# Substitutions in a minibinder against YuaD

The target is the bacterial metal-sulfur cluster biosynthesis protein YuaD.

Target sequence: MDRERSGTVIAVCLSTRGGVPKYPQEQVTVGPYGVEGDYHYGAFRTSRRTGQTVPNLRQVSVCAREVYDELEAQLGVRVPPGGFSENVLVEGLGDLSDLEPGDLLRFAGGVEFEVTDQNVPCNNLMVYHPLVPRLVYGRRGIVGVVRATGTLRPGEVVTVVRGSEEVQVEAYGGSFYPERPLRVQWRDRWWDVRGILSQGKQPGRRLYVVLLEDDLHVMLCYYEGQDRWSLRSLRRTRS

Starting binder sequence: MEISEREVRQAERLVERVRREVRSEGEEARELFRDLAREAQEAARRGDPVRFMRAVIDLYLLLRLLRSDRGDDFPSEDE

Structure prediction before any mutation:
């Protein structure tokens, strides 16, 4: 698995309204909180489920042309650019289902997004066909945050830079999941885990924020059912 | 572009939420929290929305991690 791969921006889109679709533009301006002029632009948002104000982890959205092509092949339904309310439609990166929180999308003109989540299909997609939400589950694209501002245009090269690496982890634990990571084989050496700063779980995976040797903070992710680990570097707390 | 007073107040509320959650964690987690909170405050003072938003996002991701081992997930986006 390559840590970098490149594709092409097919369309850039925005809308002042929620729901589908967004509308193609000749270019968009990516500001600190998303695509300027877009409904989702903002530092914070109000959760519809809880009513709480939270940081906006959905500043930008990216979809894959490959998924639209598959829907046309399977259902005879043509989804136009912007049709899943994406800000950016890309091609040549696969269906984006492999992208994880912390992965980067770097655009040749200098814009950069950090992936925060896979986008969950919603009932708004049923306008194209009742089966669309089910058929695109896990590959409706990604949402993320802006890490570098600028202008985006169709035709730009976009590069995925994976923020995590598959690693080997020595851990103890039962037969169902590891309880505690002990050492990590990463970058051709073994690193002792000096402390576990935090741990938690998400659907299908367990997360460990750990301190390695040399004051390195990393996040280890154990993928349940796949029995594999990934490592993501975090910022150092000192120096 | 500038960081509004409302956004600063929202970040301050986030900082307080994370402070409460990190109190029961180890010193390394508390140091990470303090660094992120300082960065957000400094970016707000300097009028640097990119650094501000980065720190705010990282604080929120830390909060989500701290709360996820209690069975409390933050909801997915409500679209």
């Amino acid at each position: 698995m390559d840590r970098e791969r490149s594709g092409t921006v097919i369309a850039v889109c925005l809308s002042t309204r929620g729901g589908v679709p967004k509308y193609p533009q000749e270019q968009v301006t990516v500001g600190p909180y998303g695509v300027e002029g877009d409904y989702h632009y903002g530092a914070f948002r109000t959760s519809r489920r809880t009513g709480q104000t939270v940081p906006n982890l959905r500043q930008v959205s990216v979809c894959a042309r490959e998924v639209y092509d598959e829907l046309e092949a399977q259902l005879g339904v043509r989804v136009p650019p912007g049709g899943f309310s994406e800000n950016v439609l890309v091609e040549g990166l696969g269906d984006l289902s492999d992208l994880e929180p912390g992965d980067l999308l770097r655009f040749a003109g200098g814009v950069e997004f950090e992936v925060t989540d896979q986008n969950v299909p919603c009932n708004n997609l049923m306008v194209y066909h009742p089966l669309v939400p089910r058929l695109v589950y896990g590959r409706r694209g990604i949402v993320g945050v802006v890490r570098a501002t600028g202008t985006l245009r169709p035709g730009e090269v976009v590069t995925v830079v994976r923020g995590s690496e598959e690693v080997q982890v020595e851990a103890y634990g039962g037969s169902f999941y590891p309880e505690r990571p002990l050492r990590v084989q990463w970058r051709d050496r073994w690193w002792d885990v000096r402390g576990i700063l935090s741990q938690g779980k998400q659907p299908g995976r367990r997360l460990y924020v750990v301190l390695l040797e040399d004051d390195l903070h990393v996040m280890l992710c154990y993928y349940e059912g796949q029995d594999r680990w990934s490592l993501r570097s975090l910022r150092r707390t000192r120096s | 572009m500038e960081i509004s007073e409302r956004e600063v107040r929202q970040a301050e509320r986030l900082v307080e939420r994370v402070r409460r959650e990190v109190r029961s964690e180890g010193e390394e987690a508390r140091e990470l929290f303090r660094d992120l909170a300082r960065e957000a405050q400094e970016a707000a003072r300097r009028g640097d929305p990119v650094r501000f938003m980065r720190a705010v996002i990282d604080l929120y991701l830390l909060l989500r991690l701290l709360r996820s081992d209690r069975g409390d997930d933050f909801p997915s986006e409500d679209e």

All structures and binding effects here, however plausible, are computed predictions rather than measurements.

## L36E/P49G/E77N

L36E/P49G/E77N is expected to reduce affinity relative to the starting design, our initial baseline. E36 gains a salt bridge to target R238, but N77 loses the one to target R45. Glycine also gives up proline's packing against target P32 and Y33, and the binder shifts.

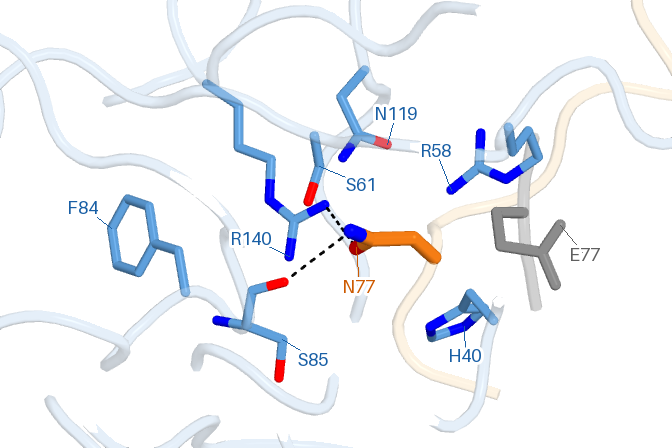
E77N near target R58 and N119, with the old binder overlaid on the new pose (old side chain gray, new orange, target blue). In every panel, a dashed line is a polar contact in that particular model; a bond that most other predictions lack is treated as absent in the text.

## D69G/P75E/E79D

D69G/P75E/E79D is predicted to be tolerated, without benefit, so the baseline stays. In the binder's tail, position 79 switches its salt bridge from target R58 to R45, while E75 only grazes target R49, where proline packed.

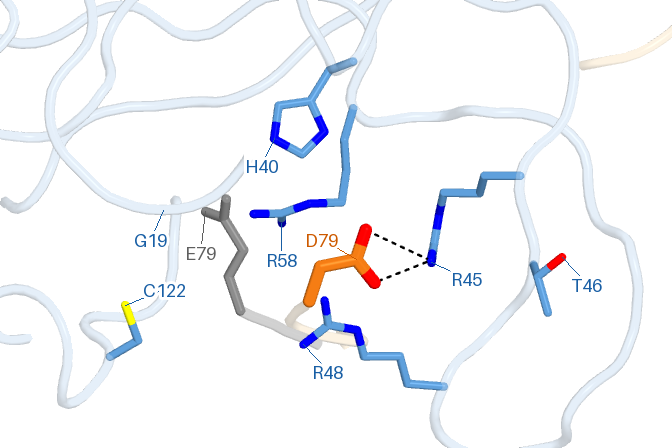
E79D among target R45, R58 and C122.

## E25T/Y60L/D78Y

E25T/Y60L/D78Y is predicted to be severely damaging. In helix 3, Y60 covers target V54, P55 and L57, whereas the smaller leucine keeps only P55. Y78 forfeits a salt bridge to target R45. Either loss could matter, and the pose also changes.

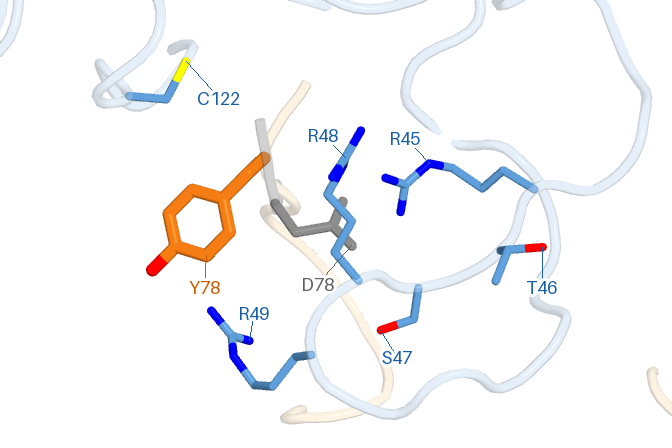
D78Y near target R45, R48 and C122.

## E7D/P75E/E79D

E7D/P75E/E79D is expected to enhance affinity and becomes the baseline. D7, in helix 1, keeps target F44 but leaves A43. D79 pairs with target R140 as well as R58, plausibly suiting this basic patch. However, the same tail substitutions bring no gain alongside D69G, so the cause is uncertain.

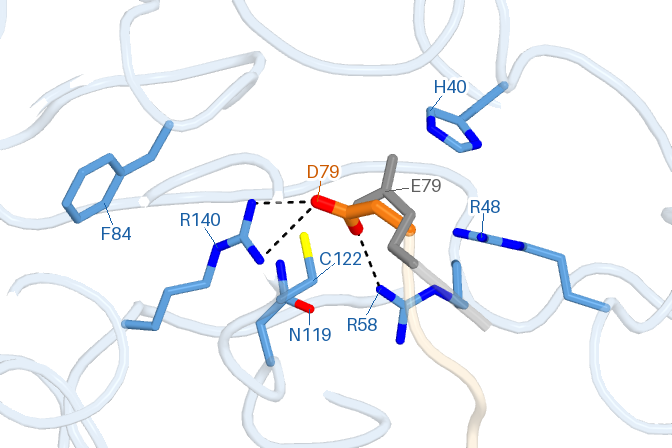
E79D near target R58 and R140.

## E2Q/V56P/S76Q

The E2Q/V56P/S76Q mutant is expected to be a weaker binder. Loop positions 2 and 76 have little contact to lose, but V56 rests against target F44 and P55. Proline loosens that packing and may distort helix 3, consistent with the altered pose.

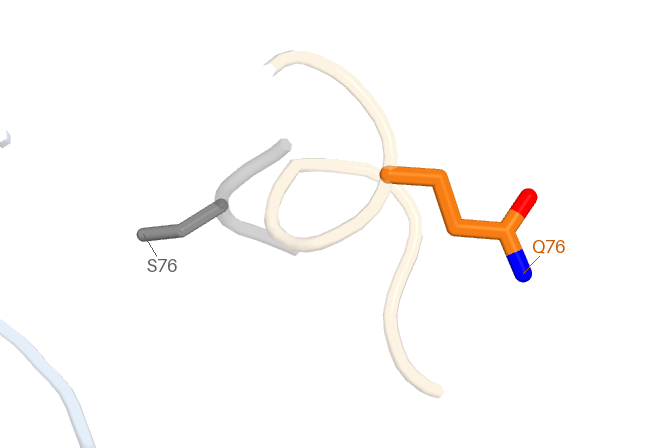
S76Q, with the old binder overlaid and no target residue close enough to draw.

## P49E/D78N

Predicted affinity is essentially unchanged by P49E/D78N, which is not kept. E49 preserves packing with target P32 and Y33 and adds a hydrogen bond to the latter. N78 lies against target C122, as aspartate does.

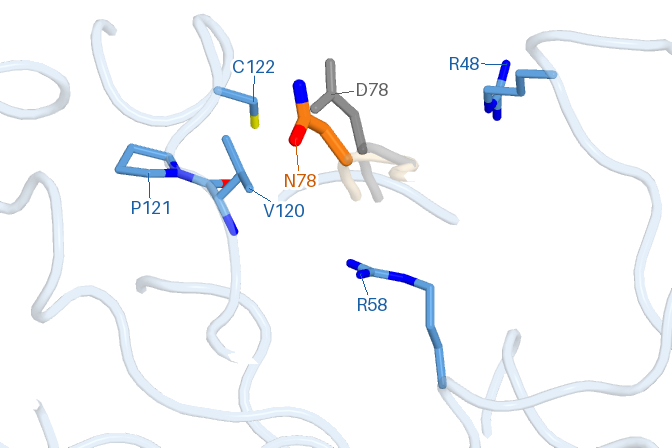
D78N near target V120 and C122.

## P49V/F52Y

P49V/F52Y is expected to reduce affinity sharply. V49 holds target Y33 but loses P32, Y52 lacks phenylalanine's faint contact with target Y33, and the binder moves. These modest losses hardly explain so large an effect.

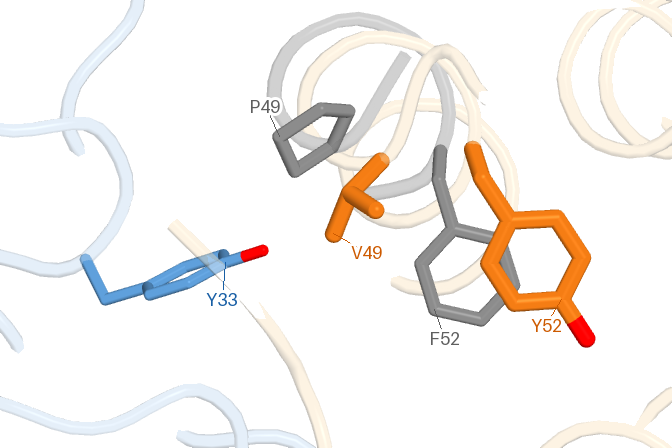
P49V/F52Y beside target Y33, with the old binder overlaid.

## L32Y/Y60W

L32Y/Y60W is predicted to be advantageous and is carried forward. In helix 2, L32 has no stable target contact, whereas tyrosine reaches target L197, V209 and H217. W60 presents a broader ring to the same target residues as before, V54, P55 and L57, and the pose adjusts. More buried surface may explain the gain, though neither substitution is tested alone.

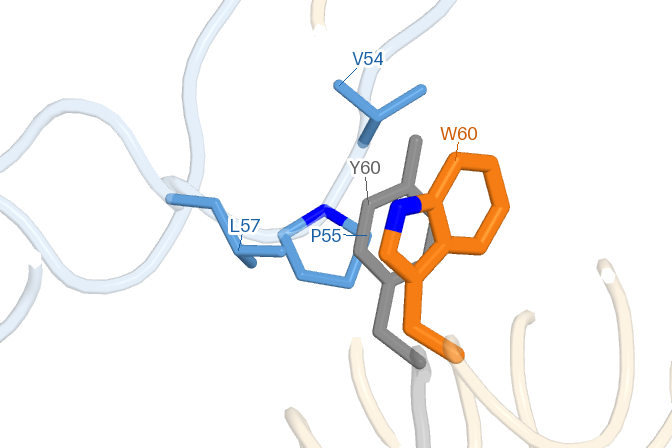
Y60W against target V54, P55 and L57.

## E77D/D79S

E77D/D79S is predicted to be neutral, leaving the baseline in place. The shorter D77 retains the salt bridge to target R45 but not the contacts with target L57, R58 and D117. S79 surrenders a salt bridge to target R48, suggesting that some tail charges are dispensable.

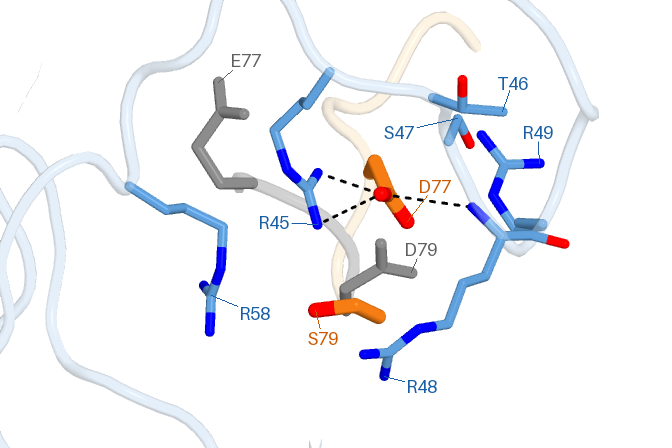
E77D/D79S near target R45, R48 and R58, with the old binder overlaid.

## P49E/F52L

P49E/F52L is expected to give a much weaker binder. E49 still meets target P32 and Y33, L52 loses marginal contacts, and binder E77 loses its salt bridge to target R45. Because P49E is tolerated on an earlier baseline and both F52 mutants fare badly, F52 may support the binder's own fold.

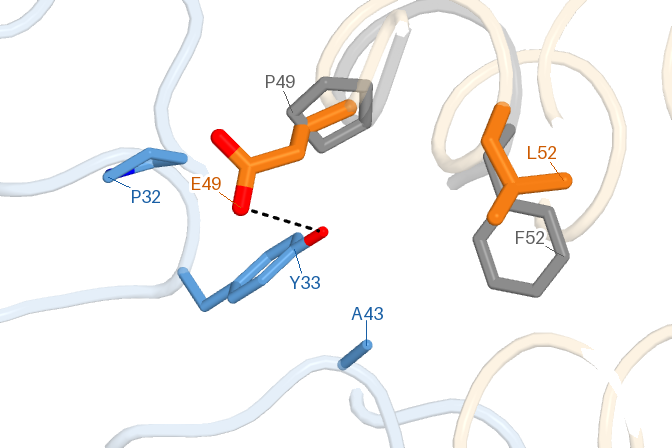
P49E/F52L near target P32, Y33 and A43.

## A29I/S68Y/D78T

A29I/S68Y/D78T is predicted to be damaging. Bulky Y68 trades serine's hydrogen bond to the target K201 backbone for packing against target I196. T78 abandons polar contacts with target R45, S47 and R49, and I29 finds no partner. As the binder shifts, its Y32 leaves target L197, V209 and H217.

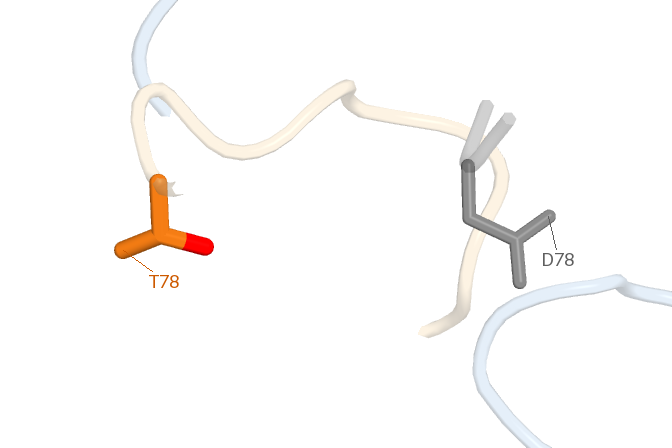
D78T, with the old binder overlaid and no target residue within drawing range.

## Q10M/S76T/D78N

Q10M/S76T/D78N is predicted to be tolerated, but is not adopted. Methionine contacts target F44 and T53 just as glutamine does, and T76 stays peripheral. N78 exchanges aspartate's partners for hydrogen bonds to target R58 and the backbone of Q118 and V120, perhaps an even trade.

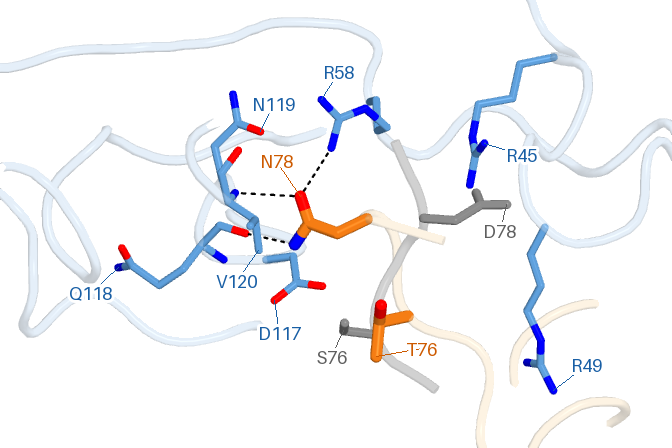
D78N and S76T near target R58, D117, Q118 and V120.

## A29Q/V56L/R64V

A29Q/V56L/R64V is expected to bind about as well as the baseline, which stands. Q29 gains a hydrogen bond to the target I196 backbone, and R64 has little contact to lose. Leucine, unlike proline, suits a helix and maintains position 56's packing with target F44 and P55.

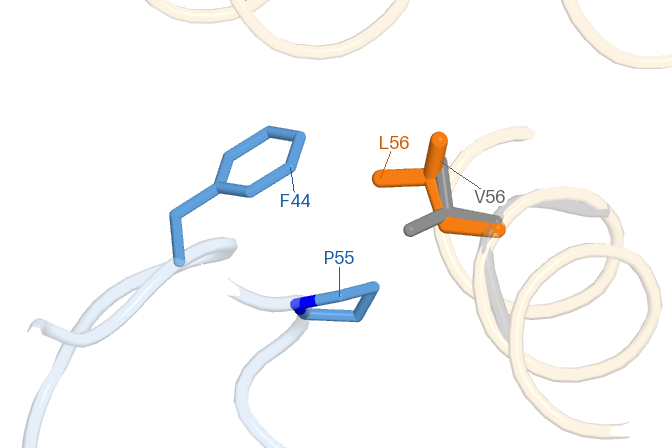
V56L beside target F44 and P55.

## Q10F/I57K/L65E

Q10F/I57K/L65E is expected to reduce affinity greatly. F10 adds contact with target P55, and K57 forms a salt bridge to target E114. However, E65 loses leucine's packing against target Q199, G200 and L207, and the new pose displaces binder Y32. Charges on this largely nonpolar face of helix 3 may cost more in lost hydration than they repay.

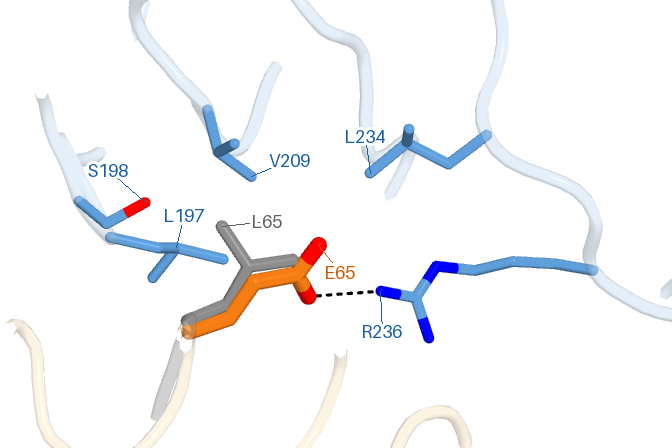
L65E near target S198 and V209, with the old binder overlaid.

## E28A/P49L/E75Q

E28A/P49L/E75Q is expected to yield a weaker binder. Position 28 touches the target only lightly either way, and L49 keeps proline's partners. The clearest loss is E75's packing and salt bridge with target R49, which neutral glutamine does not replace.

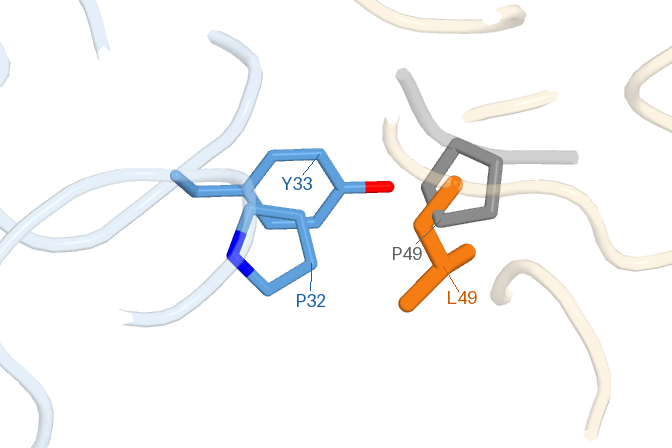
P49L beside target P32 and Y33.

## L14F/M53Y/V56I

L14F/M53Y/V56I is predicted to be highly damaging. F14 settles against target P55, Y53 swaps target Y33 for L57, and I56 loses target F44. In the shifted pose, binder W60 parts from target V54 and P55, suggesting that the added bulk crowds this patch.

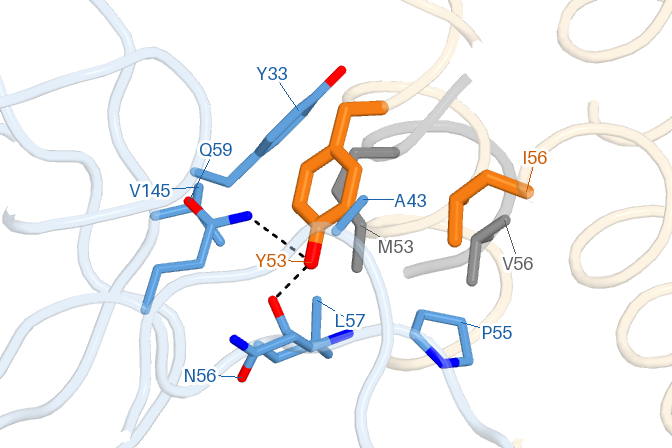
M53Y/V56I among target Y33, A43, P55 and L57.

## D58L/E77A/D78N

D58L/E77A/D78N is expected to enhance affinity and is kept. D58 only skims target R235, whereas leucine lies against target R236. A77 gives up the salt bridge to target R45 but hydrogen-bonds to it through its own backbone. N78 leaves target R45, S47 and R49 to bond with R58, D117 and the Q118 backbone. Earlier D78N mutants are neutral, so the gain may depend on the other substitutions.

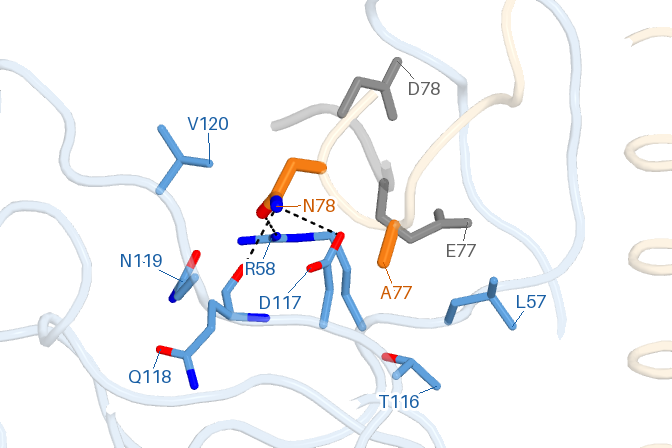
D78N and E77A near target L57, R58, D117 and Q118.

## What the predictions favor

This last mutant is the best overall and is expected to be a far stronger binder than the starting design. It carries E7D/L32Y/D58L/Y60W/P75E/E77A/D78N/E79D.

Final binder sequence: MEISERDVRQAERLVERVRREVRSEGEEAREYFRDLAREAQEAARRGDPVRFMRAVILLWLLLRLLRSDRGDDFESAND

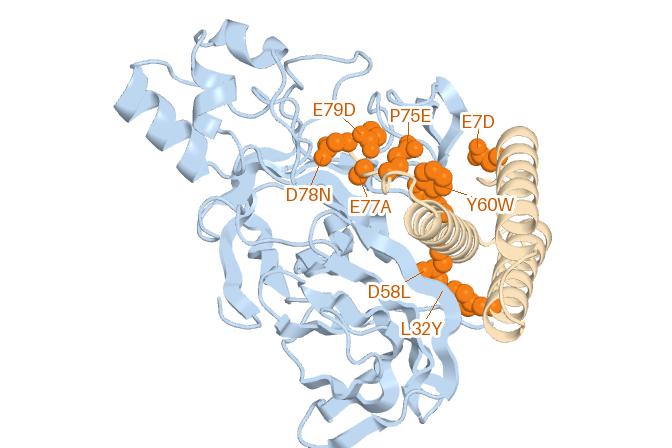
The final complex, with the target pale blue, the binder pale orange and substituted side chains as orange spheres.

Binder helix 3 carries much of the modelled interface. The predictions favor a large aromatic at position 60 over target V54, P55 and L57, supported by nonpolar side chains: methionine at 53, valine or leucine at 56, isoleucine at 57, and leucine at 58 and 65. From helix 2, tyrosine at 32 extends the packing to target L197, V209 and H217.

Toward the binder's tail, they favor polar contacts: serine at 68 for the target K201 backbone, an acid at 75 for target R49, and a hydrogen-bonding asparagine or aspartate at 78. Positions 77 and 79 need not both be acidic.

Since substitutions come in groups, individual roles remain inferences. With that caution, the predictions argue against replacing binder F52, putting proline at 56, shrinking 60, charging 57 and 65, or adding aromatic bulk at 53 and 68.